# Nanobody Substitutions Against an AsnC/Lrp Ligand-Binding Domain

The target was the transcription regulator AsnC/Lrp ligand binding domain-containing protein from Chloroflexota.

Target sequence: MKAYVLVVANPGATKAVYAALSEVKGVTACHEVMGPYDIVAEIDVEDLADVPPILSDHIRTIPGVESTTSLVTFPE

Starting nanobody sequence: EVQLVESGGGVVQPGGSLRLSCVASRIISSIDVMAWYRQTPGNQRDWLATIISSGGTYYADSVKGRFTVSRDNAKNTVYLQMNSLRPEDTALYYCRDNRYGYWGQGTLVTVSS

The predicted pose of the binder on its target:
Amino acid sequence: MKAYVLVVANPGATKAVYAALSEVKGVTACHEVMGPYDIVAEIDVEDLADVPPILSDHIRTIPGVESTTSLVTFPE
Amino acid sequence: EVQLVESGGGVVQPGGSLRLSCVASRIISSIDVMAWYRQTPGNQRDWLATIISSGGTYYADSVKGRFTVSRDNAKNTVYLQMNSLRPEDTALYYCRDNRYGYWGQGTLVTVSS
């Protein structure tokens, strides 16, 4: 199952946040993007219930993260 | 309960150097991501530098080339070496860990002309 996490970073912190996100277990891809968000992280999990702990314990706590928004795909 | 304690602040002249320390109040098995911030009165905390678990270091443009973040995992300690200090570096300095989102008291750095 896939979820996408849209991340806004503190000014100047985007590359640091990108590097830290790449070390998070379950994060399979990170992309620096243009627009209202700075980074899109892709999360692969067995169960949707696994997404909230990854967000609260491992992503939102990264120094330099200002906010996150999660997008969960419908089953195909 | 884990708390982070900053130390090493003081008064220096412009062009001087200081080394700040950030120590966890108890032993943790690893320090994943540690960062340094600073704050002046009436403003938000500004991100300065990050060190990640693989050892990569990242810096804000305002301090790049002057500040160096490093760590000693055996001591659960992260350091900020500050060189070529300027009056605009005067601030309260904080550290933060990715697992423990509390702000400590900070350590005051004053660069006086």
């Amino acid at each position: 199952m896939k979820a996408y996490v849209l991340v806004v970073a503190n000014p100047g912190a985007t590359k640091a946040v990108y590097a830290a996100l790449s070390e998070v277990k379950g994060v399979t891809a990170c992309h620096e993007v243009m627009g209202p968000y700075d980074i899109v992280a892709e999360i692969d999990v067995e169960d949707l219930a696994d997404v909230p702990p990854i967000l609260s314990d491992h992503i939102r706590t990264i120094p330099g993260v200002e906010s996150t928004t999660s997008l969960v795909t419908f089953p195909e | 309960e884990v708390q982070l304690v900053e130390s090493g602040g003081g008064v220096v002249q412009p062009g001087g150097s200081l080394r700040l320390s950030c120590v966890a109040s108890r032993i943790i098995s690893s320090i994943d991501v540690m960062a340094w911030y600073r704050q002046t009165p009436g403003n938000q905390r500004d991100w300065l530098a990050t060190i990640i678990s693989s050892g990569g270091t990242y810096y804000a443009d305002s301090v790049k080339g002057r500040f160096t973040v490093s760590r000693d995992n055996a001591k659960n300690t992260v350091y900020l070496q500050m060189n070529s200090l300027r009056p605009e570096d005067t601030a309260l300095y904080y550290c933060r860990d990715n697992r423990y989102g509390y702000w400590g008291q900070g350590t005051l750095v004053t660069v006086s002309s």

Every structure and outcome here was computed, not measured in an assay; residues are numbered sequentially along each chain.

## A35D + I52P + Y58F

Status of A35D + I52P + Y58F: predicted affinity fell sharply versus the running best, which at this point was the starting design. Ala35, in the first binding loop (CDR1), had rested on target Pro63. In CDR2, Ile52 had covered target Ala19, Ala20 and Glu23, while Tyr58 lay over target Lys15, Ala16 and Ala19. The model could no longer place the mutant reliably, so those contacts could not be counted on. Asp35 probably hurt by setting a charge against apolar Pro63, but the three substitutions were not separated.

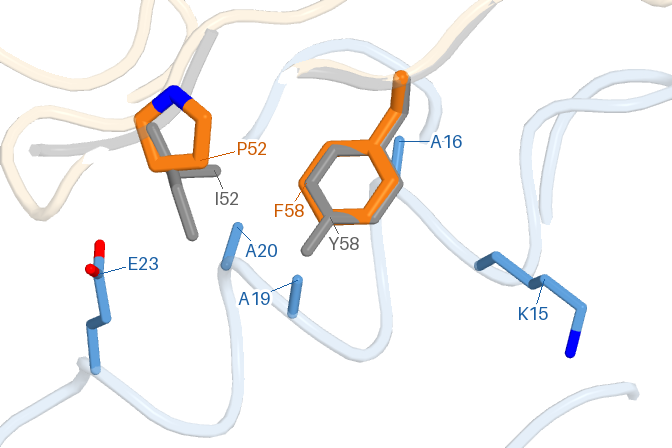
Close-up of Y58F and I52P laid onto the earlier design's pose, with the old side chains gray, the new ones orange, and target Lys15, Ala16, Ala19, Ala20 and Glu23 blue. Each close-up shows one of several predicted models, with close polar atoms joined by dashes; the text goes by what most predictions agree on, which may be fewer bonds.

## A35V + Y58S + N98H

All told, the A35V + Y58S + N98H mutant was predicted to bind the target much more weakly, and the starting design remained the running best. Asn98, in CDR3, had used its backbone to hydrogen-bond target Thr61. That contact, along with those of Ala35 and Tyr58, was lost from any dependable model. Ser58 is far smaller than tyrosine and has no ring, so it likely left target Lys15, Ala16 and Ala19 poorly covered. How much Val35 or His98 contributed is unknown.

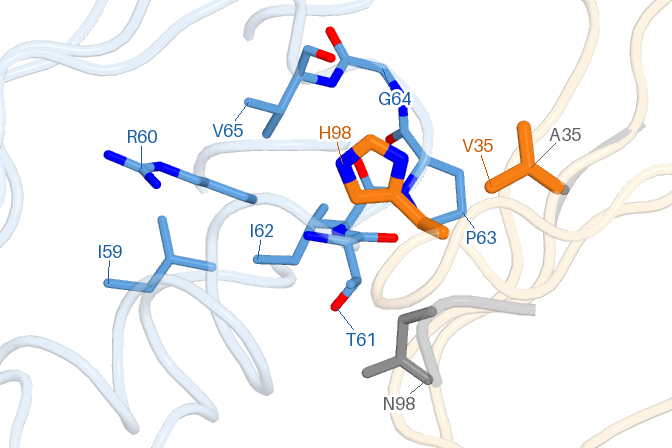
Close-up of N98H and A35V laid onto the earlier design's pose, with target Ile59, Arg60, Thr61, Ile62, Pro63, Gly64 and Val65.

## I52D + S54T + Y58N

With I52D + S54T + Y58N introduced into the starting design, the predicted verdict for binding was severe impairment. Ser54, in CDR2, had made both backbone and side-chain hydrogen bonds to target Glu23, beside the apolar cover supplied by Ile52. None of these contacts survived in a trustworthy pose. Asp52 was a plausible culprit, since it swapped an apolar side chain for a negative one near the negative Glu23. Thr54 and Asn58 changed at the same time, so the blame cannot be assigned.

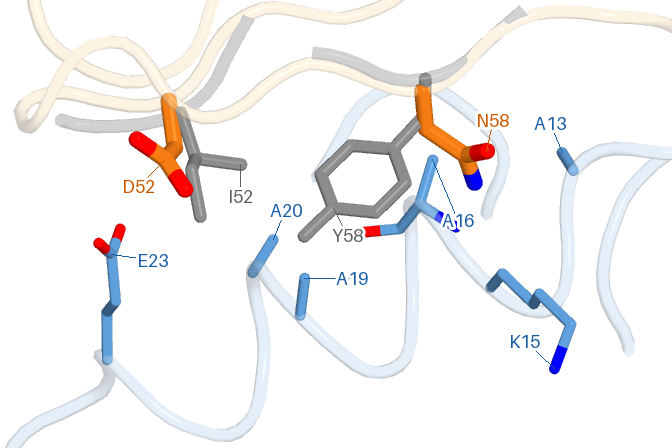
Close-up of I52D and Y58N laid onto the earlier design's pose, with target Ala13, Lys15, Ala16, Ala19, Ala20 and Glu23.

## V33P + I52D + S53Y

Status of V33P + I52D + S53Y: predicted affinity dropped steeply versus the running best, still the starting design. Val33, in CDR1, had touched target Ala20 and Pro63. Ser53, in CDR2, had hydrogen-bonded target Glu23 through both its backbone and its side chain. The model settled on no dependable arrangement for the mutant. Asp52 again brought negative charge close to Glu23, a likely handicap, though Pro33 and the much bulkier Tyr53 may have mattered as well.

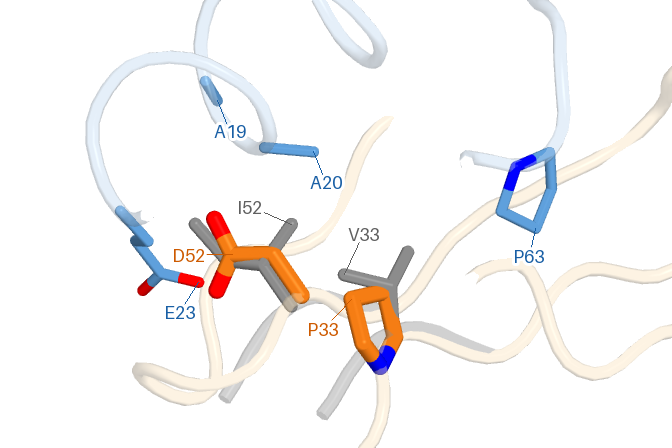
Close-up of V33P and I52D laid onto the earlier design's pose, with target Ala19, Ala20, Glu23 and Pro63.

## I52E + S54Y + N98Q

All told, the I52E + S54Y + N98Q mutant was predicted to bind the target far more weakly, and it was not carried forward. The substitutions fell on the apolar contact of Ile52, the Glu23 hydrogen bonds of Ser54 and the Thr61 hydrogen bond of Asn98, and the prediction could vouch for none of them afterward. Glu52, like aspartate, would be expected to sit poorly beside target Glu23 because both are negative. Gln98 kept the amide of asparagine on a longer side chain, but its own effect was hidden by the other two.

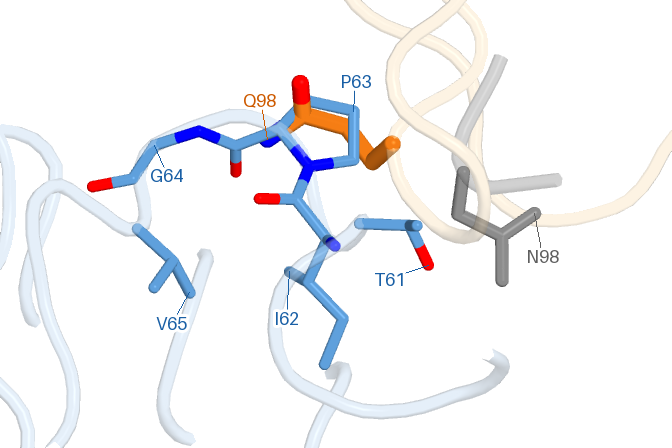
Close-up of N98Q laid onto the earlier design's pose, with target Thr61, Ile62, Pro63, Gly64 and Val65.

## R96V

With R96V introduced on its own, the predicted verdict for binding was improvement, and Val96 was carried forward in a new running best. Arg96, in CDR3, had made only glancing contact with target Pro63, whereas Val96 settled firmly against it. Binder Tyr37, in the framework, also gained a hydrogen bond to target Asn10. The likely reason is polarity: a compact apolar side chain suits proline better than a long charged one.

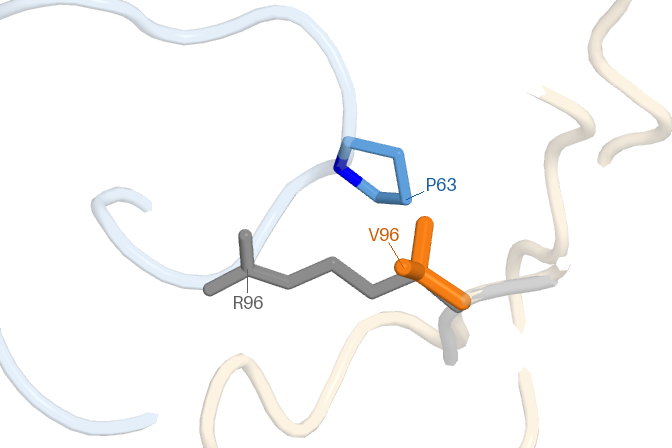
Close-up of R96V, with target Pro63.

## Y58V + D97Y + Y100R

Status of Y58V + D97Y + Y100R: predicted affinity was greatly diminished versus the running best, which kept Val96. Tyr58 had covered target Lys15, Ala16 and Ala19. In CDR3, Asp97 had only grazed target Thr61 and Pro63, and Tyr100 had no steady contact with the target. No reliable pose emerged for the mutant. Val58 is apolar but smaller than tyrosine and lacks its ring, so it probably covered less of the target; the two CDR3 substitutions could also have contributed.

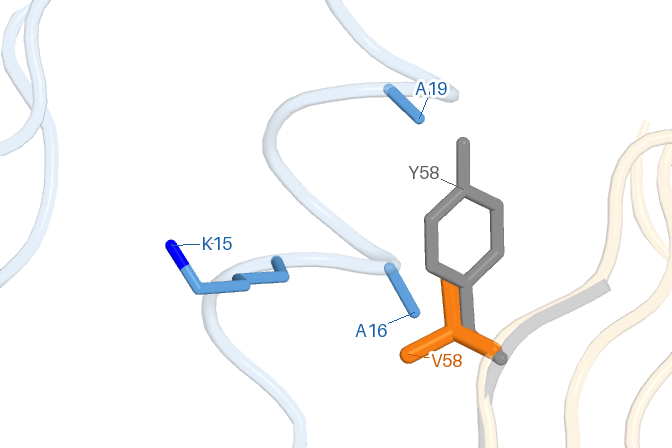
Close-up of Y58V laid onto the earlier design's pose, with target Lys15, Ala16 and Ala19.

## N98D

All told, the N98D mutant was predicted to bind the target much more weakly, and Asn98 stayed in the running best. Here one substitution was enough to cost the model its confidence in the pose. Asn98 had reached target Thr61 through its backbone, which aspartate also possesses, so the lost contact does not itself explain the result. The new negative charge is the obvious chemical difference, but how it did harm is unclear.

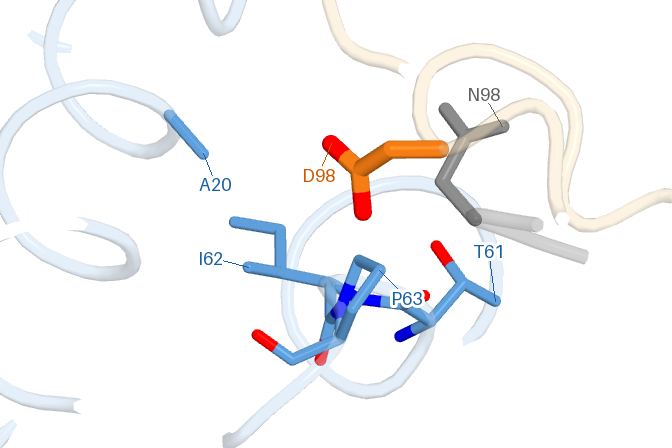
Close-up of N98D, with target Ala20, Thr61, Ile62 and Pro63.

## I52T + S53H + S54K

With I52T + S53H + S54K introduced, the predicted verdict for binding was marked impairment, and the running best was unchanged. All three sites lie in CDR2, where Ile52 had supplied apolar contact and Ser53 and Ser54 had both hydrogen-bonded target Glu23. Lys54 might have been expected to attract the negative Glu23, yet the model found no convincing pose. Thr52, smaller and more polar than isoleucine, probably gave weaker cover to Ala19 and Ala20, though its share cannot be isolated.

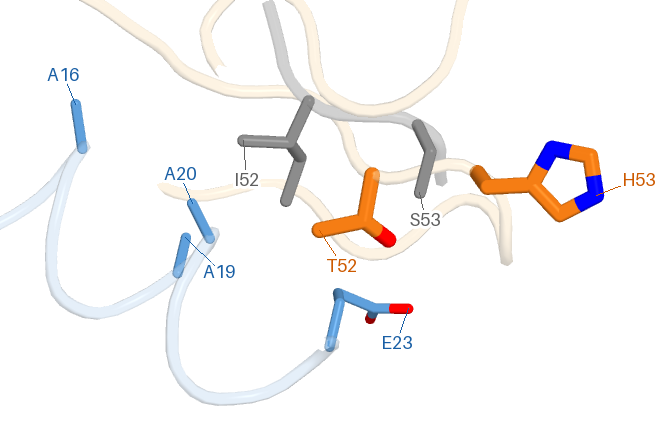
Close-up of I52T and S53H, with target Ala16, Ala19, Ala20 and Glu23.

## V33I + S53T + D97N

Status of V33I + S53T + D97N: predicted affinity improved over the running best, and all three substitutions were carried forward. The contacts hardly changed. Ile33 still touched target Ala20 and Pro63, Thr53 kept the backbone and side-chain hydrogen bonds to target Glu23, and Asn97 still only grazed Thr61 and Pro63. Ile33 may have helped by offering slightly more apolar surface than valine, but the contact list does not show which substitution produced the gain.

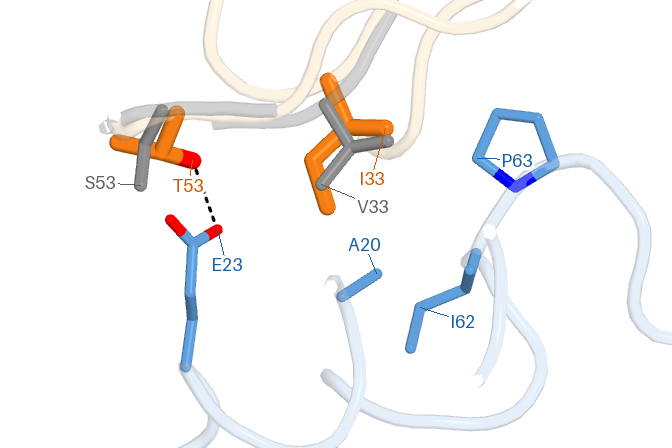
Close-up of V33I and S53T, with target Ala20, Glu23, Ile62 and Pro63.

## I52Y + T53W + N98I

All told, the I52Y + T53W + N98I mutant was predicted to bind the target far more weakly, leaving the running best in place. Ile52 had covered Ala19, Ala20 and Glu23 on the target, Thr53 had hydrogen-bonded Glu23, and Asn98 had held Thr61 through its backbone. With all three replaced, no pose could be trusted. Two large aromatic side chains side by side in CDR2 may simply have been too bulky, though Ile98 was not tested apart from them.

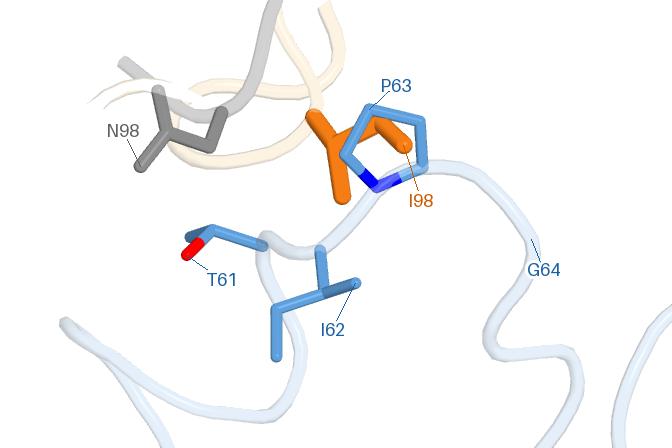
Close-up of N98I laid onto the earlier design's pose, with target Thr61, Ile62, Pro63 and Gly64.

## N98D with Ile33, Thr53, Val96 and Asn97

With N98D introduced into this newer running best, the predicted verdict for binding was impairment, plain but not drastic. This time the pose held, and the backbone of Asp98 kept the hydrogen bond to target Thr61. The contacts therefore do not account for the loss. The added negative charge may have been unfavorable in this setting, but that is only an inference. Asn98 was retained.

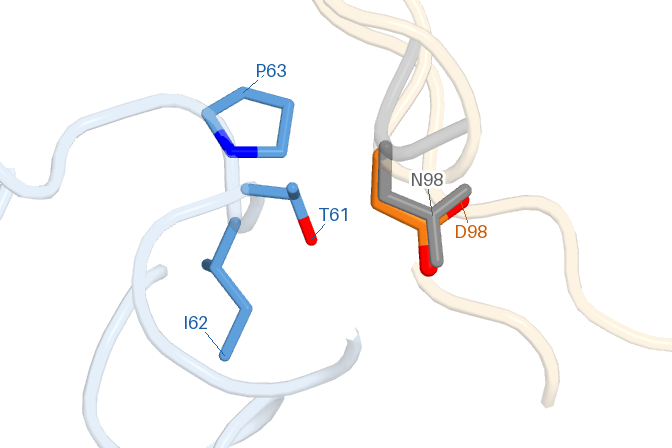
Close-up of N98D, with target Thr61, Ile62 and Pro63.

## T53G + V96R + N97D

Status of T53G + V96R + N97D: predicted affinity fell sharply versus the running best, even though the pose remained clear. Gly53 kept its backbone hydrogen bond to target Glu23 but, having no side chain, lost the second one. Arg96 fell back to a glancing touch on target Pro63, and binder Tyr37 lost its hydrogen bond to target Asn10. Asp97 made the same slight contacts as Asn97. The missing interactions offer a reasonable explanation for the loss, but not a way to divide it among the substitutions.

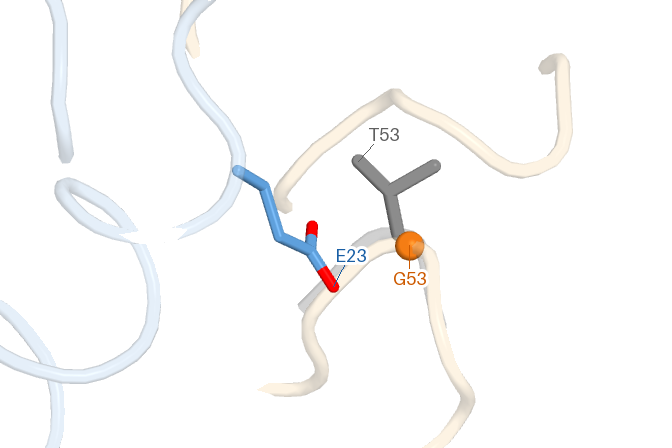
Close-up of T53G, with target Glu23.

## I52R + Y58L + N97K

All told, the I52R + Y58L + N97K mutant was predicted to bind the target much more weakly, so the running best stood. Arg52 carried a charge opposite to that of target Glu23, but the pose was still lost. A long charged side chain was probably a poor substitute for isoleucine against apolar Ala19 and Ala20. Leu58 also removed the aromatic ring that had covered Lys15, Ala16 and Ala19, and Lys97 added another positive charge, so the cause stayed mixed.

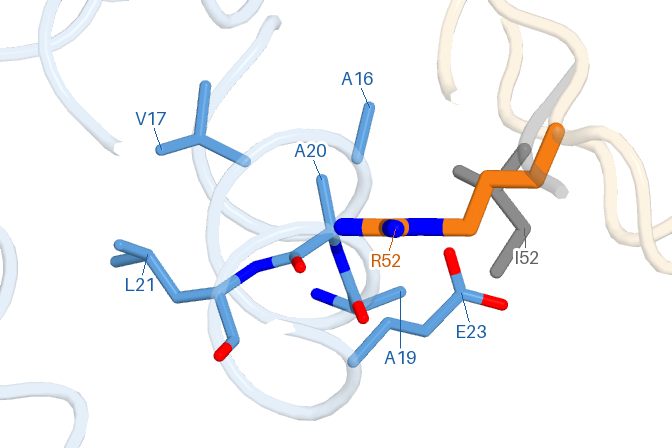
Close-up of I52R laid onto the earlier design's pose, with target Ala16, Val17, Ala19, Ala20, Leu21 and Glu23.

## I52E + S54G + V96I

With I52E + S54G + V96I introduced, the predicted verdict for binding was severe impairment, and none of the three was kept. Glu52 once more placed negative charge near target Glu23, while Gly54 had no side chain with which to hydrogen-bond it. Ile96 was a modest change from valine, which had rested on target Pro63. With no dependable pose, like charges at position 52 were a likely but unproven cause.

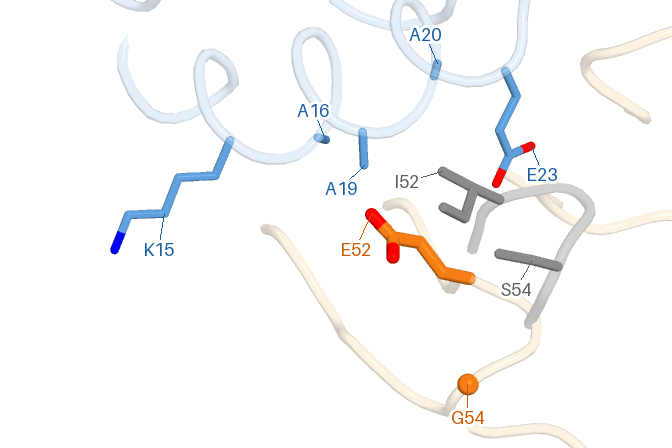
Close-up of I52E and S54G, with target Lys15, Ala16, Ala19, Ala20 and Glu23.

## M34S + N98D + G101Q

Status of M34S + N98D + G101Q: predicted affinity improved over the running best, and all three substitutions were carried forward. In CDR3, Gln101 used its side chain to hydrogen-bond the backbone of target Thr61 and also lay against that residue, where Gly101 had made no steady contact. Asp98 now touched Thr61 in place of its backbone hydrogen bond. Position 34, in CDR1, had no steady contact before or after. Since N98D alone had been unfavorable on this same background, its companions mattered; the polar reach of Gln101 is the likeliest reason.

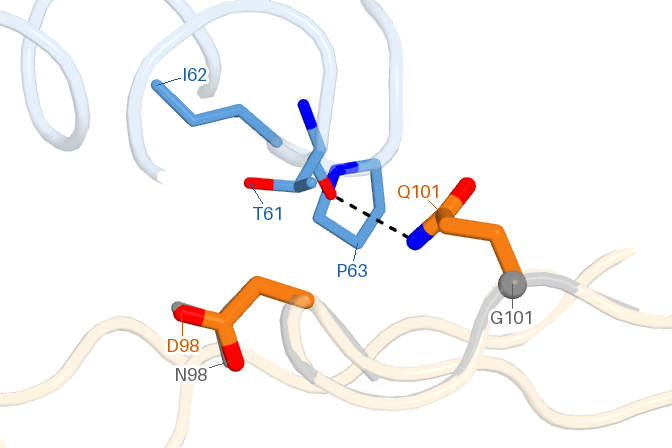
Close-up of N98D and G101Q, with target Thr61, Ile62 and Pro63.

## T50H

All told, the T50H mutant was predicted to bind the target more weakly, by a plain margin, and Thr50 stayed. Thr50, in CDR2, had rested on target Ala16. His50 kept that contact, added one with target Pro63 and hydrogen-bonded the Pro63 backbone, yet binder Tyr58 lost its contact with target Lys15. The larger histidine may have disturbed its surroundings. New contacts are no guarantee of a better predicted interface.

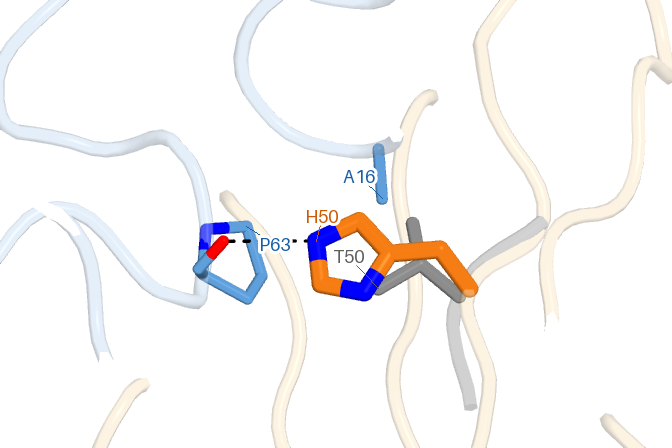
Close-up of T50H, with target Ala16 and Pro63.

## I52M + S54W + D98E

With I52M + S54W + D98E introduced, the predicted verdict for binding was drastic impairment, and the running best was untouched. Met52 remained apolar, and Glu98 kept the charge of Asp98 on a longer side chain. Trp54, by contrast, put a large aromatic group where a small serine had hydrogen-bonded target Glu23. That bulk was the most evident mismatch, but without a reliable pose it could not be singled out.

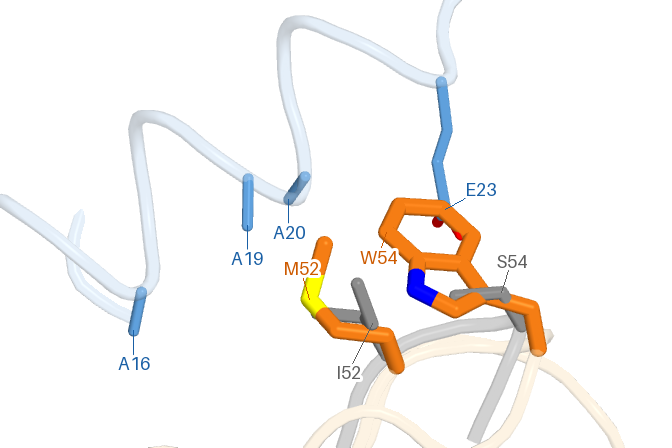
Close-up of I52M and S54W laid onto the earlier design's pose, with target Ala16, Ala19, Ala20 and Glu23.

## A35L + I52L + Y58R

Status of A35L + I52L + Y58R: predicted affinity was greatly diminished versus the running best. Leu35 was much larger than the alanine that had rested on target Pro63, and Leu52 was a close apolar relative of isoleucine. Arg58 replaced an aromatic ring with a positive charge near the positive target Lys15, a likely source of repulsion. The model gave no dependable pose, so the part played by each substitution stayed open.

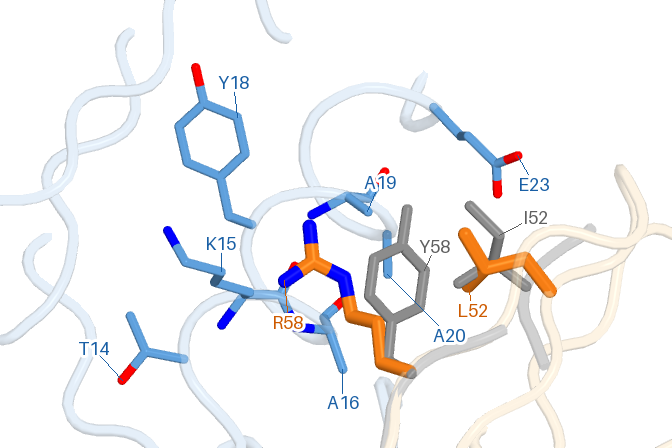
Close-up of I52L and Y58R laid onto the earlier design's pose, with target Thr14, Lys15, Ala16, Tyr18, Ala19, Ala20 and Glu23.

## The overall best design

The best design was the M34S + N98D + G101Q mutant, which also carried R96V and V33I + S53T + D97N. It was predicted to bind far more strongly than the starting design, with a confidently modelled interface.

Final nanobody sequence: EVQLVESGGGVVQPGGSLRLSCVASRIISSIDISAWYRQTPGNQRDWLATIITSGGTYYADSVKGRFTVSRDNAKNTVYLQMNSLRPEDTALYYCVNDRYQYWGQGTLVTVSS

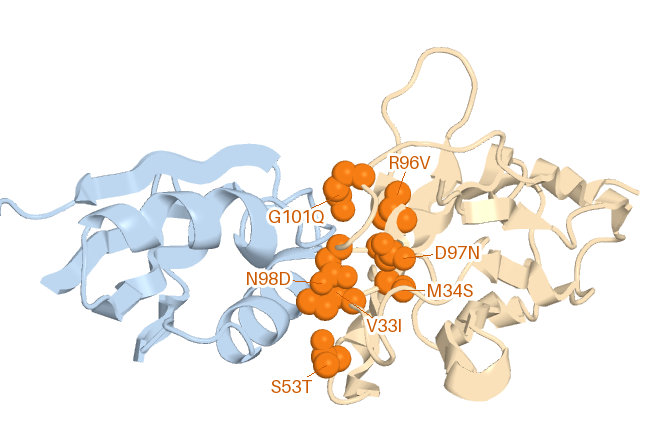
The whole final complex, with the target pale blue, the binder pale orange, and the side chains that differ from the start shown as orange spheres.

## What this target wants from a binder

The predictions favor an apolar CDR2 center with hydrogen-bonding residues beside it. Ile52 covered target Ala19, Ala20 and Glu23, and every mutant that replaced it lost its reliable pose. Charged substitutes look least suitable. Met52 and Leu52 also failed, but only in company, so they are not ruled out. Ser54 and either serine or threonine at position 53 served target Glu23 well; glycine, or a bulky group, at either site appeared only in losing combinations.

At position 58, the predictions favor tyrosine over target Lys15, Ala16 and Ala19. Smaller, non-aromatic and charged replacements all lost, as did phenylalanine, though never alone. Thr50 is worth keeping, since histidine there was unfavorable by itself.

Around target Pro63, compact apolar side chains fit best: Ala35, Val33 or Ile33, and above all Val96, whose advantage over arginine was seen in isolation. Framework Tyr37 and Trp47 were never varied, but their modelled contacts with target residues Asn10, Gly12, Ala13, Ala16 and Gly64 argue for leaving them alone.

Near target Thr61, Gln101 is the promising choice, with a polar side chain able to reach the target's backbone. Position 98 depends on its surroundings: aspartate was unfavorable alone on two backgrounds, yet belonged to the best design alongside Ser34 and Gln101. The predictions therefore favor treating those three as a set until they are tested apart.